Mutating a nanobody against an HPr-rel-A system PqqD family protein

An asparagine in a short loop between a strand and a helix is the most distinctive residue of this site, because the starting nanobody's CDR3 backbone hydrogen-bonds to it repeatedly. The target is an HPr-rel-A system PqqD family protein from Gammaproteobacteria. Every structure and outcome here is a computed prediction, with no experiment behind it.

Target sequence: MDDSERLPRRAVLARLAISESGFVFDPTTGHSFIVNETGLVVLRRLQAGSPMRDLIVTLQDDYDAAPAELERDVLEFVGSLRKLVDAQ

Starting nanobody: QVQLVESGGGLVRPGGSLRLSCAASGSTSGIVLMGWYRQAPGKQRELVARITRGGNTDYADSVKGRFTISRDNAKNAVYLQMNSLKPEDTAVYYCNANDIRNMFGEYWGQGTQVTVSS

The two are predicted to dock like this:
């Protein structure tokens, strides 16, 4: 299963307005929400098109965490993000 | 749940030093980023320094070379060594932590006052 089925589409990510404070606005759904600094790092990398594998490698050294734990936690974040940005 | 408790604040003369401590307790296994923010009267809270669990640090320009952040992963504690203190460093200092398991929230301590005055 490739990353395109597990991650939000690039067009959805690209439309989000993200501030340095972690405030996020989705003009399509009208939703706004706040992410913490860790969430901001993850969200910016996803917005830039990083595949899950590359994102996990980047975070692994910085956070001193096992890849499987990081992947699980990122996927949970993405799942929550989808609920906030899906207009259907 | 995570609780953060700061200590080490106080009154100090210009040029002096203080060491702040922050201890995290509770469900701490997911904490990957800890740091210090400060807020002076009438100003917005600003980043001072932060450190990842892997040891990478980031500092505000105004404190580089004077402040050093460190952590003890076994104790779930973060420290801020503040040297060459200036009156403009006067603020309430807050400990902050991010849990990788919840990227929509963060934890804050109650704050510790640092006053630099002659």
């Amino acid at each position: 299963m490739d990353d395109s089925e597990r991650l939000p589409r690039r067009a959805v990510l690209a439309r989000l307005a993200i501030s340095e404070s972690g405030f996020v606005f989705d003009p399509t759904t009208g939703h706004s929400f706040i992410v913490n600094e860790t969430g901001l790092v993850v969200l910016r990398r996803l917005q830039a098109g990083s595949p899950m594998r590359d994102l996990i490698v980047t975070l692994q050294d910085d956070y001193d965490a096992a890849p499987a734990e990081l992947e699980r936690d990122v996927l949970e974040f993405v799942g929550s993000l989808r609920k906030l940005v899906d207009a259907q | 749940q995570v609780q953060l408790v700061e200590s080490g604040g106080g009154l100090v003369r210009p040029g002096g030093s203080l060491r702040l401590s922050c201890a995290a307790s509770g469900s701490t296994s997911g904490i990957v980023l800890m740091g210090w923010y400060r807020q002076a009267p009438g100003k917005q809270r600003e980043l001072v320094a932060r450190i990842t669990r892997g040891g990478n640090t980031d500092y505000a320009d105004s404190v580089k070379g004077r402040f050093t952040i460190s952590r003890d992963n076994a104790k779930n504690a973060v420290y801020l060594q503040m040297n060459s203190l200036k009156p403009e460093d006067t603020a309430v200092y807050y400990c902050n932590a991010n849990d990788i398991r919840n990227m929509f929230g963060e934890y804050w301590g109650q704050g510790t006052q640092v006053t630099v005055s002659s």

Numbering is sequential along each chain, not by an antibody scheme. The asparagine is target N36. Next to it, the binder's CDR3 lays M103 and F104 on a hydrophobic patch around target F77, while CDR2 meets target D62 and Y63, and binder R50 forms a salt bridge with target E37. Each step mutates the parent sequence, meaning the best design so far, and is compared with it.

Step 1. Binding is evaluated for I100->H, which is predicted to hurt it badly. In the parent, this CDR3 isoleucine rests against target Y63 and D73. The variant has no reliable pose, so its contacts are unknown, but a polar ring may be a poor substitute for an aliphatic side chain here.

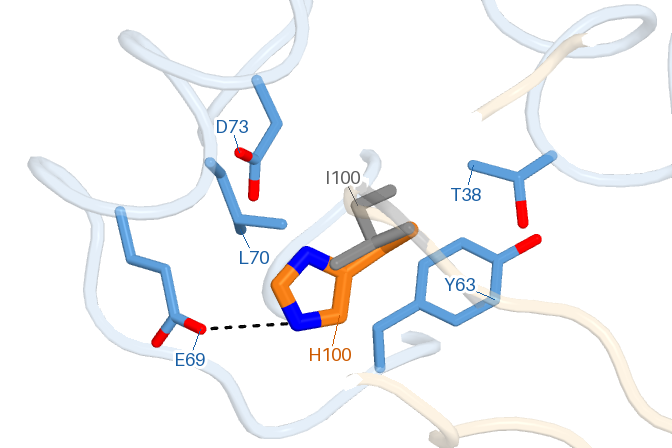
I100->H near target Y63, L70 and D73, with the old side chain gray, the new one orange and target residues blue. Each close-up shows one of several predicted models, with close polar atoms joined by dashes; the text counts only contacts that most of the models share.

Step 2. The model here is of L33->N/I100->F, and it appears to impair binding severely. CDR1's L33 normally lies against target E37, and I100 against target Y63 and D73. No trustworthy complex emerges. As phenylalanine and histidine are both rings, shape may matter at 100, though L33->N could also be responsible.

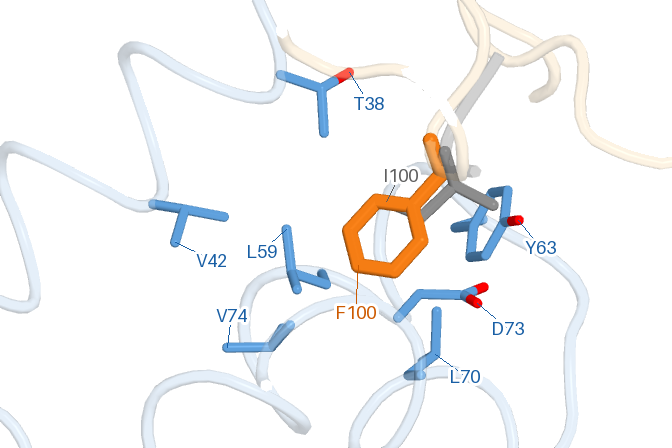
I100->F among target T38, Y63, L70 and D73.

Step 3. The sequence containing G54->D/N102->G is predicted to bind far more loosely. Both parent residues hydrogen-bond through their backbones, CDR2's G54 to target D62 and CDR3's N102 to target N36. The variant's placement is uncertain. Aspartate may be repelled by the acidic target stretch around D62, and glycine may loosen CDR3.

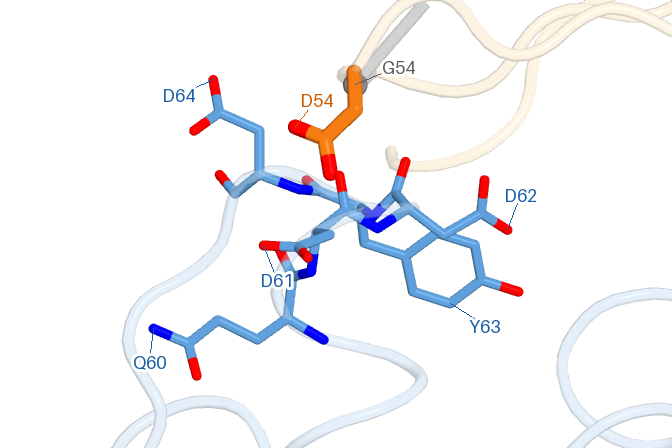
G54->D, laid onto the earlier design's pose, beside target D61, D62 and D64.

Step 4. Evaluating N56->T/G105->E gives a predicted improvement in binding. In CDR2, T56 keeps the hydrogen bond to target D62 but loses the packing, and binder T52 gives up its bond to that side chain. In CDR3, E105 makes the same backbone bond to target N36 as glycine did. These contacts do not explain the gain. Both mutations enter the parent sequence.

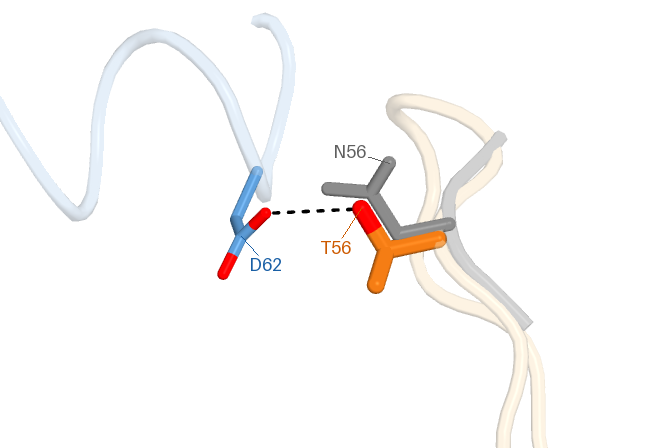
N56->T next to target D62.

Step 5. Modeled next is E106->W, which appears to enhance binding. The CDR3 glutamate touched only target N36. Tryptophan lies along target V35, N36 and E37 and hydrogen-bonds to the V35 backbone, while the binder's framework Y37 gains a bond to target E37. Wider coverage probably helps, as may removing a negative charge near E37. W106 is carried forward.

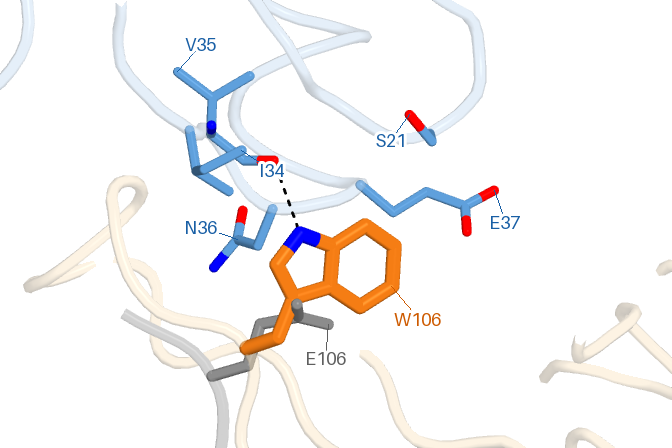
E106->W alongside target V35, N36 and E37.

Step 6. With T52->Y/N98->P/W106->Y, predicted binding is much looser. The parent's T52 sits against target D62 and Y63, CDR3's N98 hydrogen-bonds to target E37 and T38, and W106 covers the adjoining loop. No dependable pose results. Proline cannot donate hydrogen bonds and tyrosine may crowd position 52, but the effects cannot be separated.

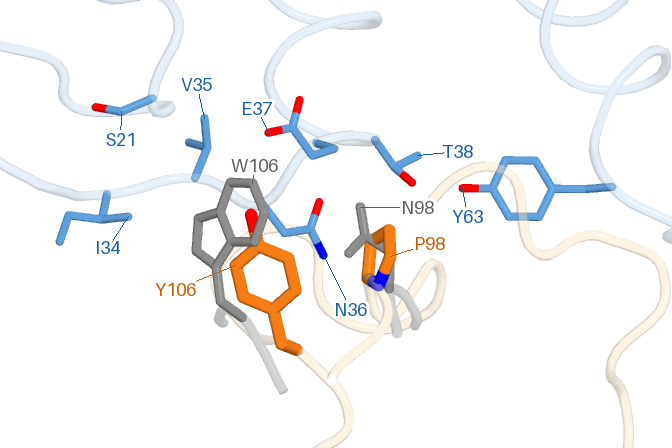
W106->Y and N98->P near target V35, N36, E37 and T38.

Step 7. Binding is evaluated for V32->Y/W106->N, which is predicted to weaken it greatly. CDR1's valine touched only target Y63, whereas tyrosine also reaches T38 and hydrogen-bonds to D62. However, binder T52 and R53 lose their bonds to the target backbone, suggesting that the ring displaces CDR2. N106 retains only the contact with target N36.

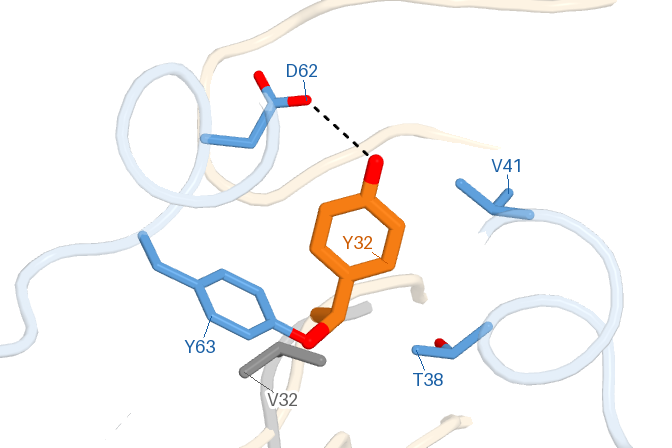
V32->Y among target T38, D62 and Y63.

Step 8. The model of R53->K/D99->Y/I100->V points to badly impaired binding. In CDR2, lysine keeps arginine's packing on target Y63 and D64 but drops the hydrogen bond to the Y63 backbone. In CDR3, D99 only grazed the target, while Y99 makes a backbone bond to target T38. V100 keeps isoleucine's partners and adds T38, which binder N98 releases. The contacts do not readily explain so large a loss.

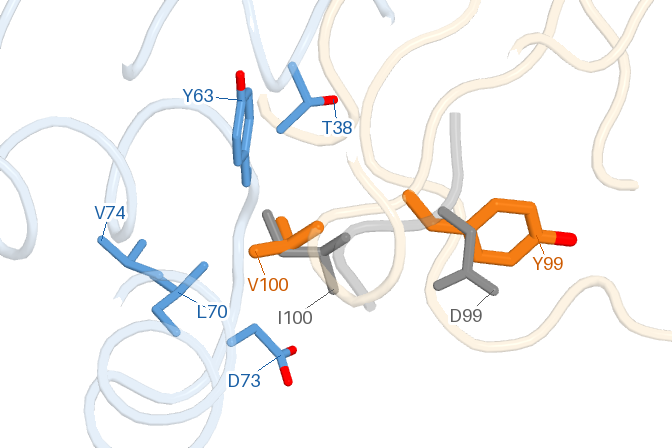
I100->V and D99->Y near target T38, Y63, L70 and D73.

Step 9. The sequence containing R53->D/N102->M/F104->I is expected to bind far more loosely. It cannot be placed with confidence, and it alters residues that held target Y63, N36 and the hydrophobic patch, respectively. Aspartate puts a negative charge near target D64, and isoleucine may not span F33, V35, F77, S80 and L84 as phenylalanine does.

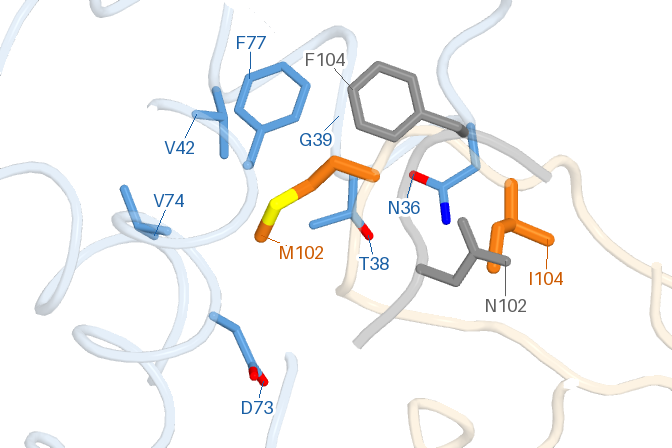
F104->I and N102->M with target N36, V42, V74 and F77.

Step 10. Evaluation of G54->P/I100->V/F104->Y predicts a large drop in binding. Y104 keeps phenylalanine's contacts and adds hydrogen bonds to the backbone of target F77 and L81. But P54 loses glycine's backbone bond to target D62, binder T52 and R53 lose their bonds to the target backbone, and V100 touches only target L70. These losses plausibly outweigh anything the hydroxyl offers.

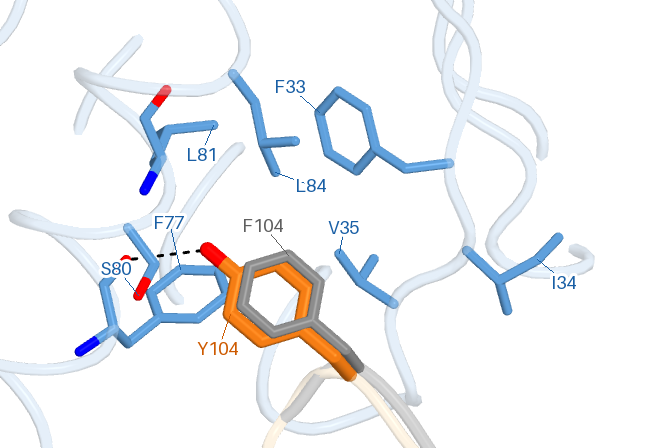
F104->Y against target F33, F77, L81 and L84.

Step 11. What is modeled here is M103->S/F104->M/E105->Q, and it appears to impair binding sharply. Serine keeps the backbone bond to target N36 and adds bonds to T38 and G39, but no longer reaches V42 or V74. M104 trades target V35 for L81, Q105 bonds as before, and binder N98 loses its hydrogen bonds. Polar contacts seem a poor exchange for methionine's hydrophobic reach, though that change is not isolated.

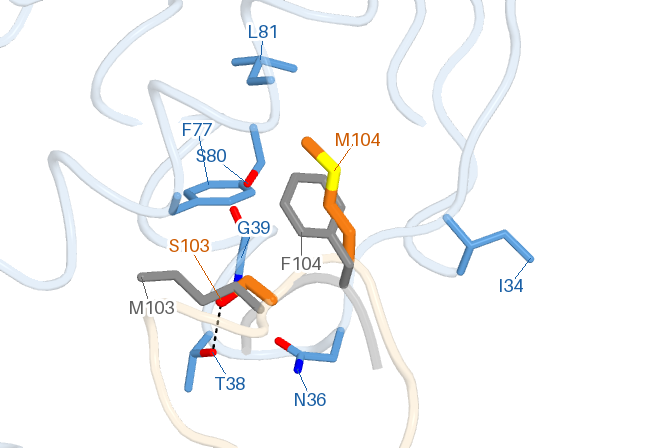
M103->S and F104->M near target N36, T38, G39 and F77.

Step 12. The sequence with V32->F/R50->H is predicted to bind much more loosely. F32 gains no partner beyond target Y63. In CDR2, histidine replaces the salt bridge to target E37 with a hydrogen bond, and binder T56 and N98 lose bonds to target D62 and T38. The missing charge pair is a likely cost, and the ring at 32 may be another.

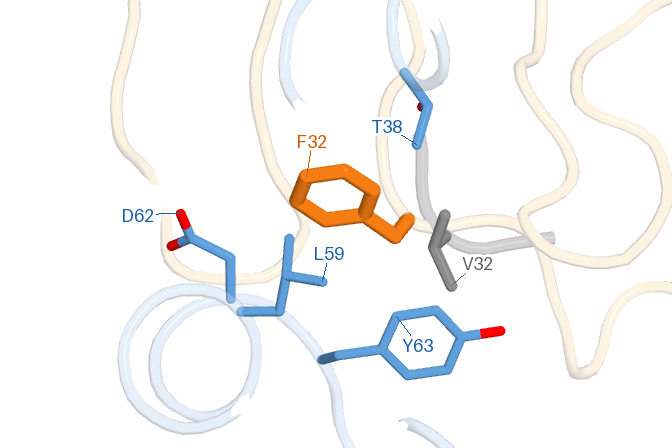
V32->F near target T38, D62 and Y63.

Step 13. Binding is evaluated for G54->T/N98->Y, which is predicted to hurt it severely. The parent's G54 pairs with the backbone of target D62, and N98 tucks against target N36 and T38. The variant has no convincing pose. Tyrosine may be too large for position 98, although the threonine could contribute.

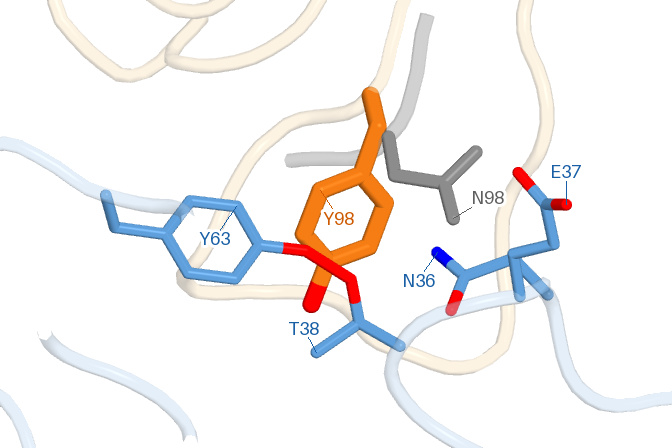
N98->Y beside target N36, E37 and T38.

Step 14. Modeling R53->K/F104->L suggests impaired binding, though the loss is not drastic. Lysine again lacks the hydrogen bond to the backbone of target Y63. Leucine touches only target F77, giving up F33, V35, S80 and L84, so hydrophobicity without the ring's breadth appears insufficient.

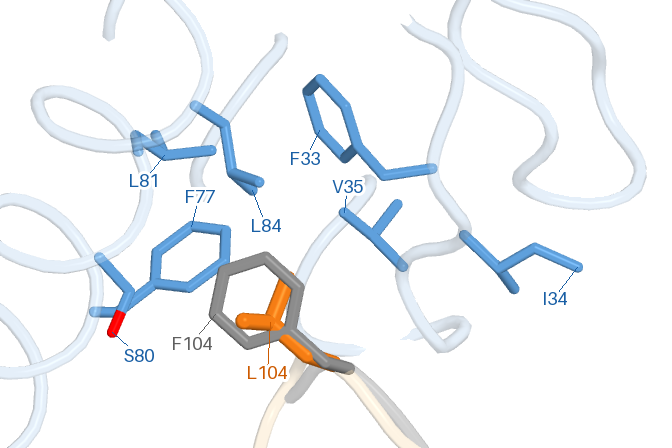
F104->L facing target F33, V35, F77 and L84.

Step 15. The sequence containing N102->W/F104->L is predicted to bind far more loosely. No reliable complex forms in the model. Since step 14 keeps a pose with the same leucine, suspicion falls on the bulky tryptophan at 102, where the binder's backbone has to approach target N36.

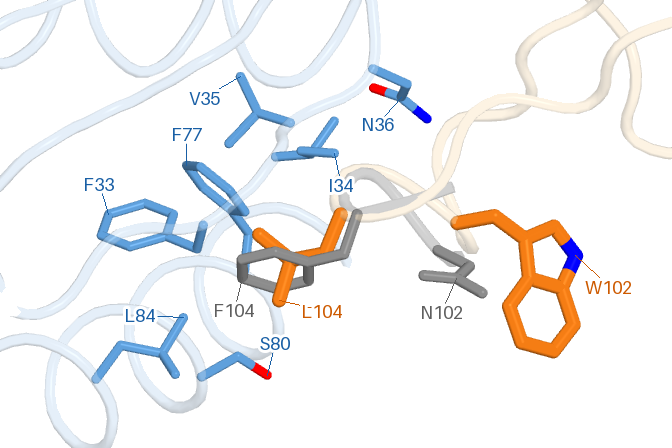
F104->L and N102->W near target F33, N36 and F77.

Step 16. Evaluated alone, M103->I is predicted to damage binding heavily. Methionine pairs its backbone with target N36 and extends among T38, G39, V42, V74 and F77. Isoleucine leaves the pose uncertain despite being hydrophobic too, which suggests that this recess needs a long, flexible, unbranched side chain.

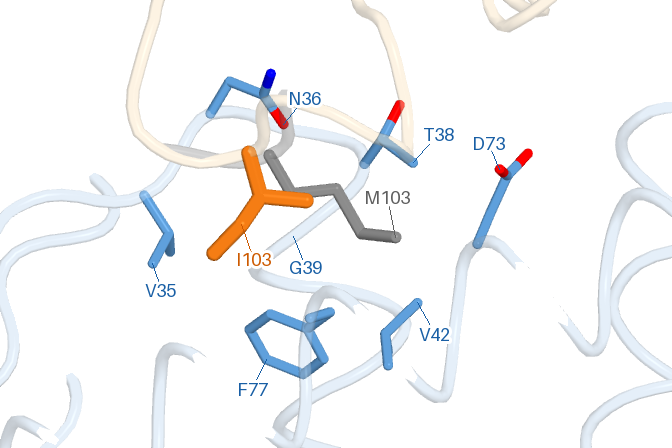
M103->I among target N36, G39, V42 and F77.

Step 17. The model here carries G54->T/N102->S/W106->N, and binding appears greatly impaired. T54 keeps the backbone bond to target D62 and adds bonds to the D61 and D62 backbone, while S102 still bonds to target N36. N106 gives up target V35 and E37, and binder Y37 loses its bond to E37. That may contribute, but the contacts leave the size of the drop unclear.

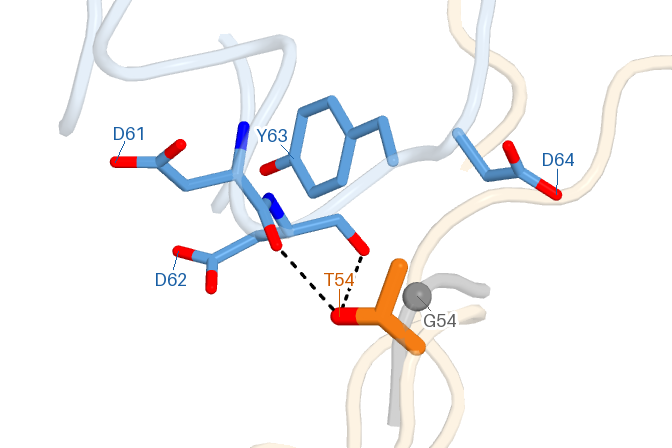
G54->T beside target D61, D62, Y63 and D64.

Step 18. The sequence containing G55->H/R101->K/W106->Q is predicted to bind more tightly. In CDR3, R101 hardly reached target D73, whereas lysine forms a salt bridge with it. CDR2's G55 only brushed target D62, and H55 makes no stable contact. Q106 touches just target N36, binder D99 gains a backbone bond to N36, and binder N98 releases target T38. The salt bridge is a plausible source of the gain, and tryptophan's wider coverage is evidently dispensable here. All three mutations enter the parent sequence.

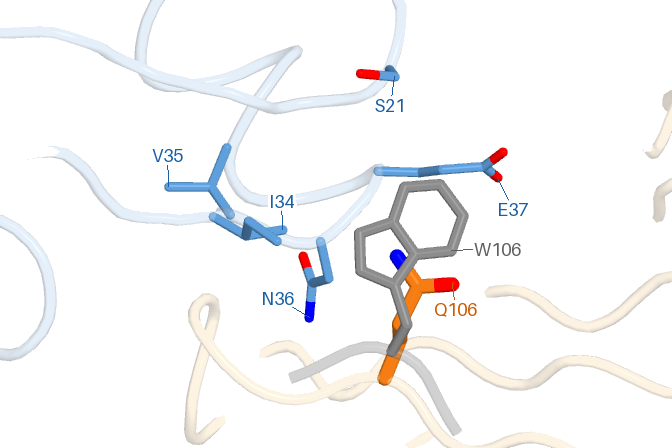
W106->Q alongside target V35, N36 and E37.

Step 19. Binding is evaluated for T52->K/K101->Q/M103->T, which is predicted to hurt it badly. No pose is dependable. Glutamine cannot form the salt bridge to target D73, threonine is short and branched where methionine reached toward target V42, and lysine may not fit T52's place against target D62 and Y63.

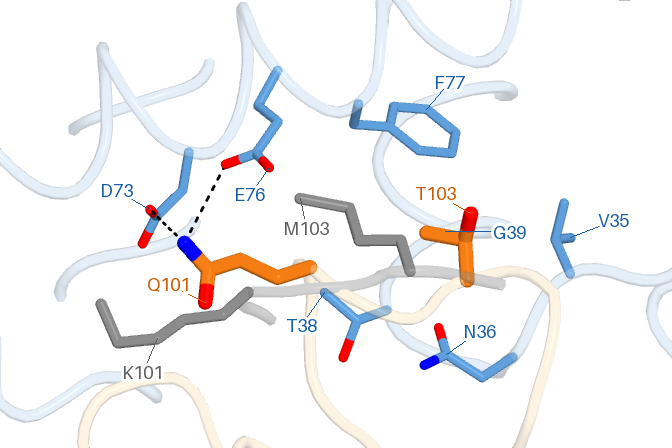
M103->T and K101->Q near target N36, G39, D73 and F77.

The best design comes from step 18 and differs from the start by G55->H/N56->T/R101->K/G105->E/E106->Q. It is predicted to bind far better than the starting nanobody, with a confidently modeled interface.

Final sequence: QVQLVESGGGLVRPGGSLRLSCAASGSTSGIVLMGWYRQAPGKQRELVARITRGHTTDYADSVKGRFTISRDNAKNAVYLQMNSLKPEDTAVYYCNANDIKNMFEQYWGQGTQVTVSS

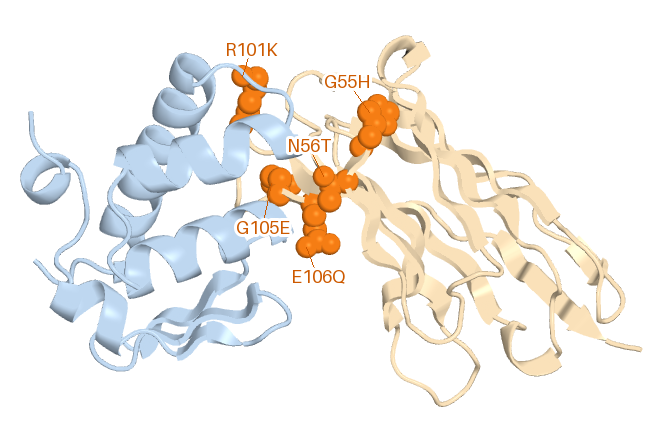
The final complex, with the target pale blue, the binder pale orange and the side chains that differ from the start as orange spheres.

For this target, the predictions favor a CDR3 whose backbone hydrogen-bonds to target N36, with unbranched methionine at 103 reaching toward target V42 and V74, phenylalanine at 104 spanning the patch around F77, and isoleucine at 100 against Y63. They favor positive charges facing the target's acids, with R50 at E37 and K101 at D73. In CDR2, they favor small residues at 52, 54 and 56 around target D62, plus R53 bonding to the Y63 backbone. Position 106 is more flexible, as tryptophan and glutamine each appear in an improved design.

The clearest things to avoid are histidine at 100 and isoleucine at 103, each tested alone. Combined mutations also argue, less firmly, against rings at 32, 52, 98 and 102, acids at 53 and 54, aliphatic replacements for F104, and new hydrogen bonds gained at the expense of hydrophobic packing.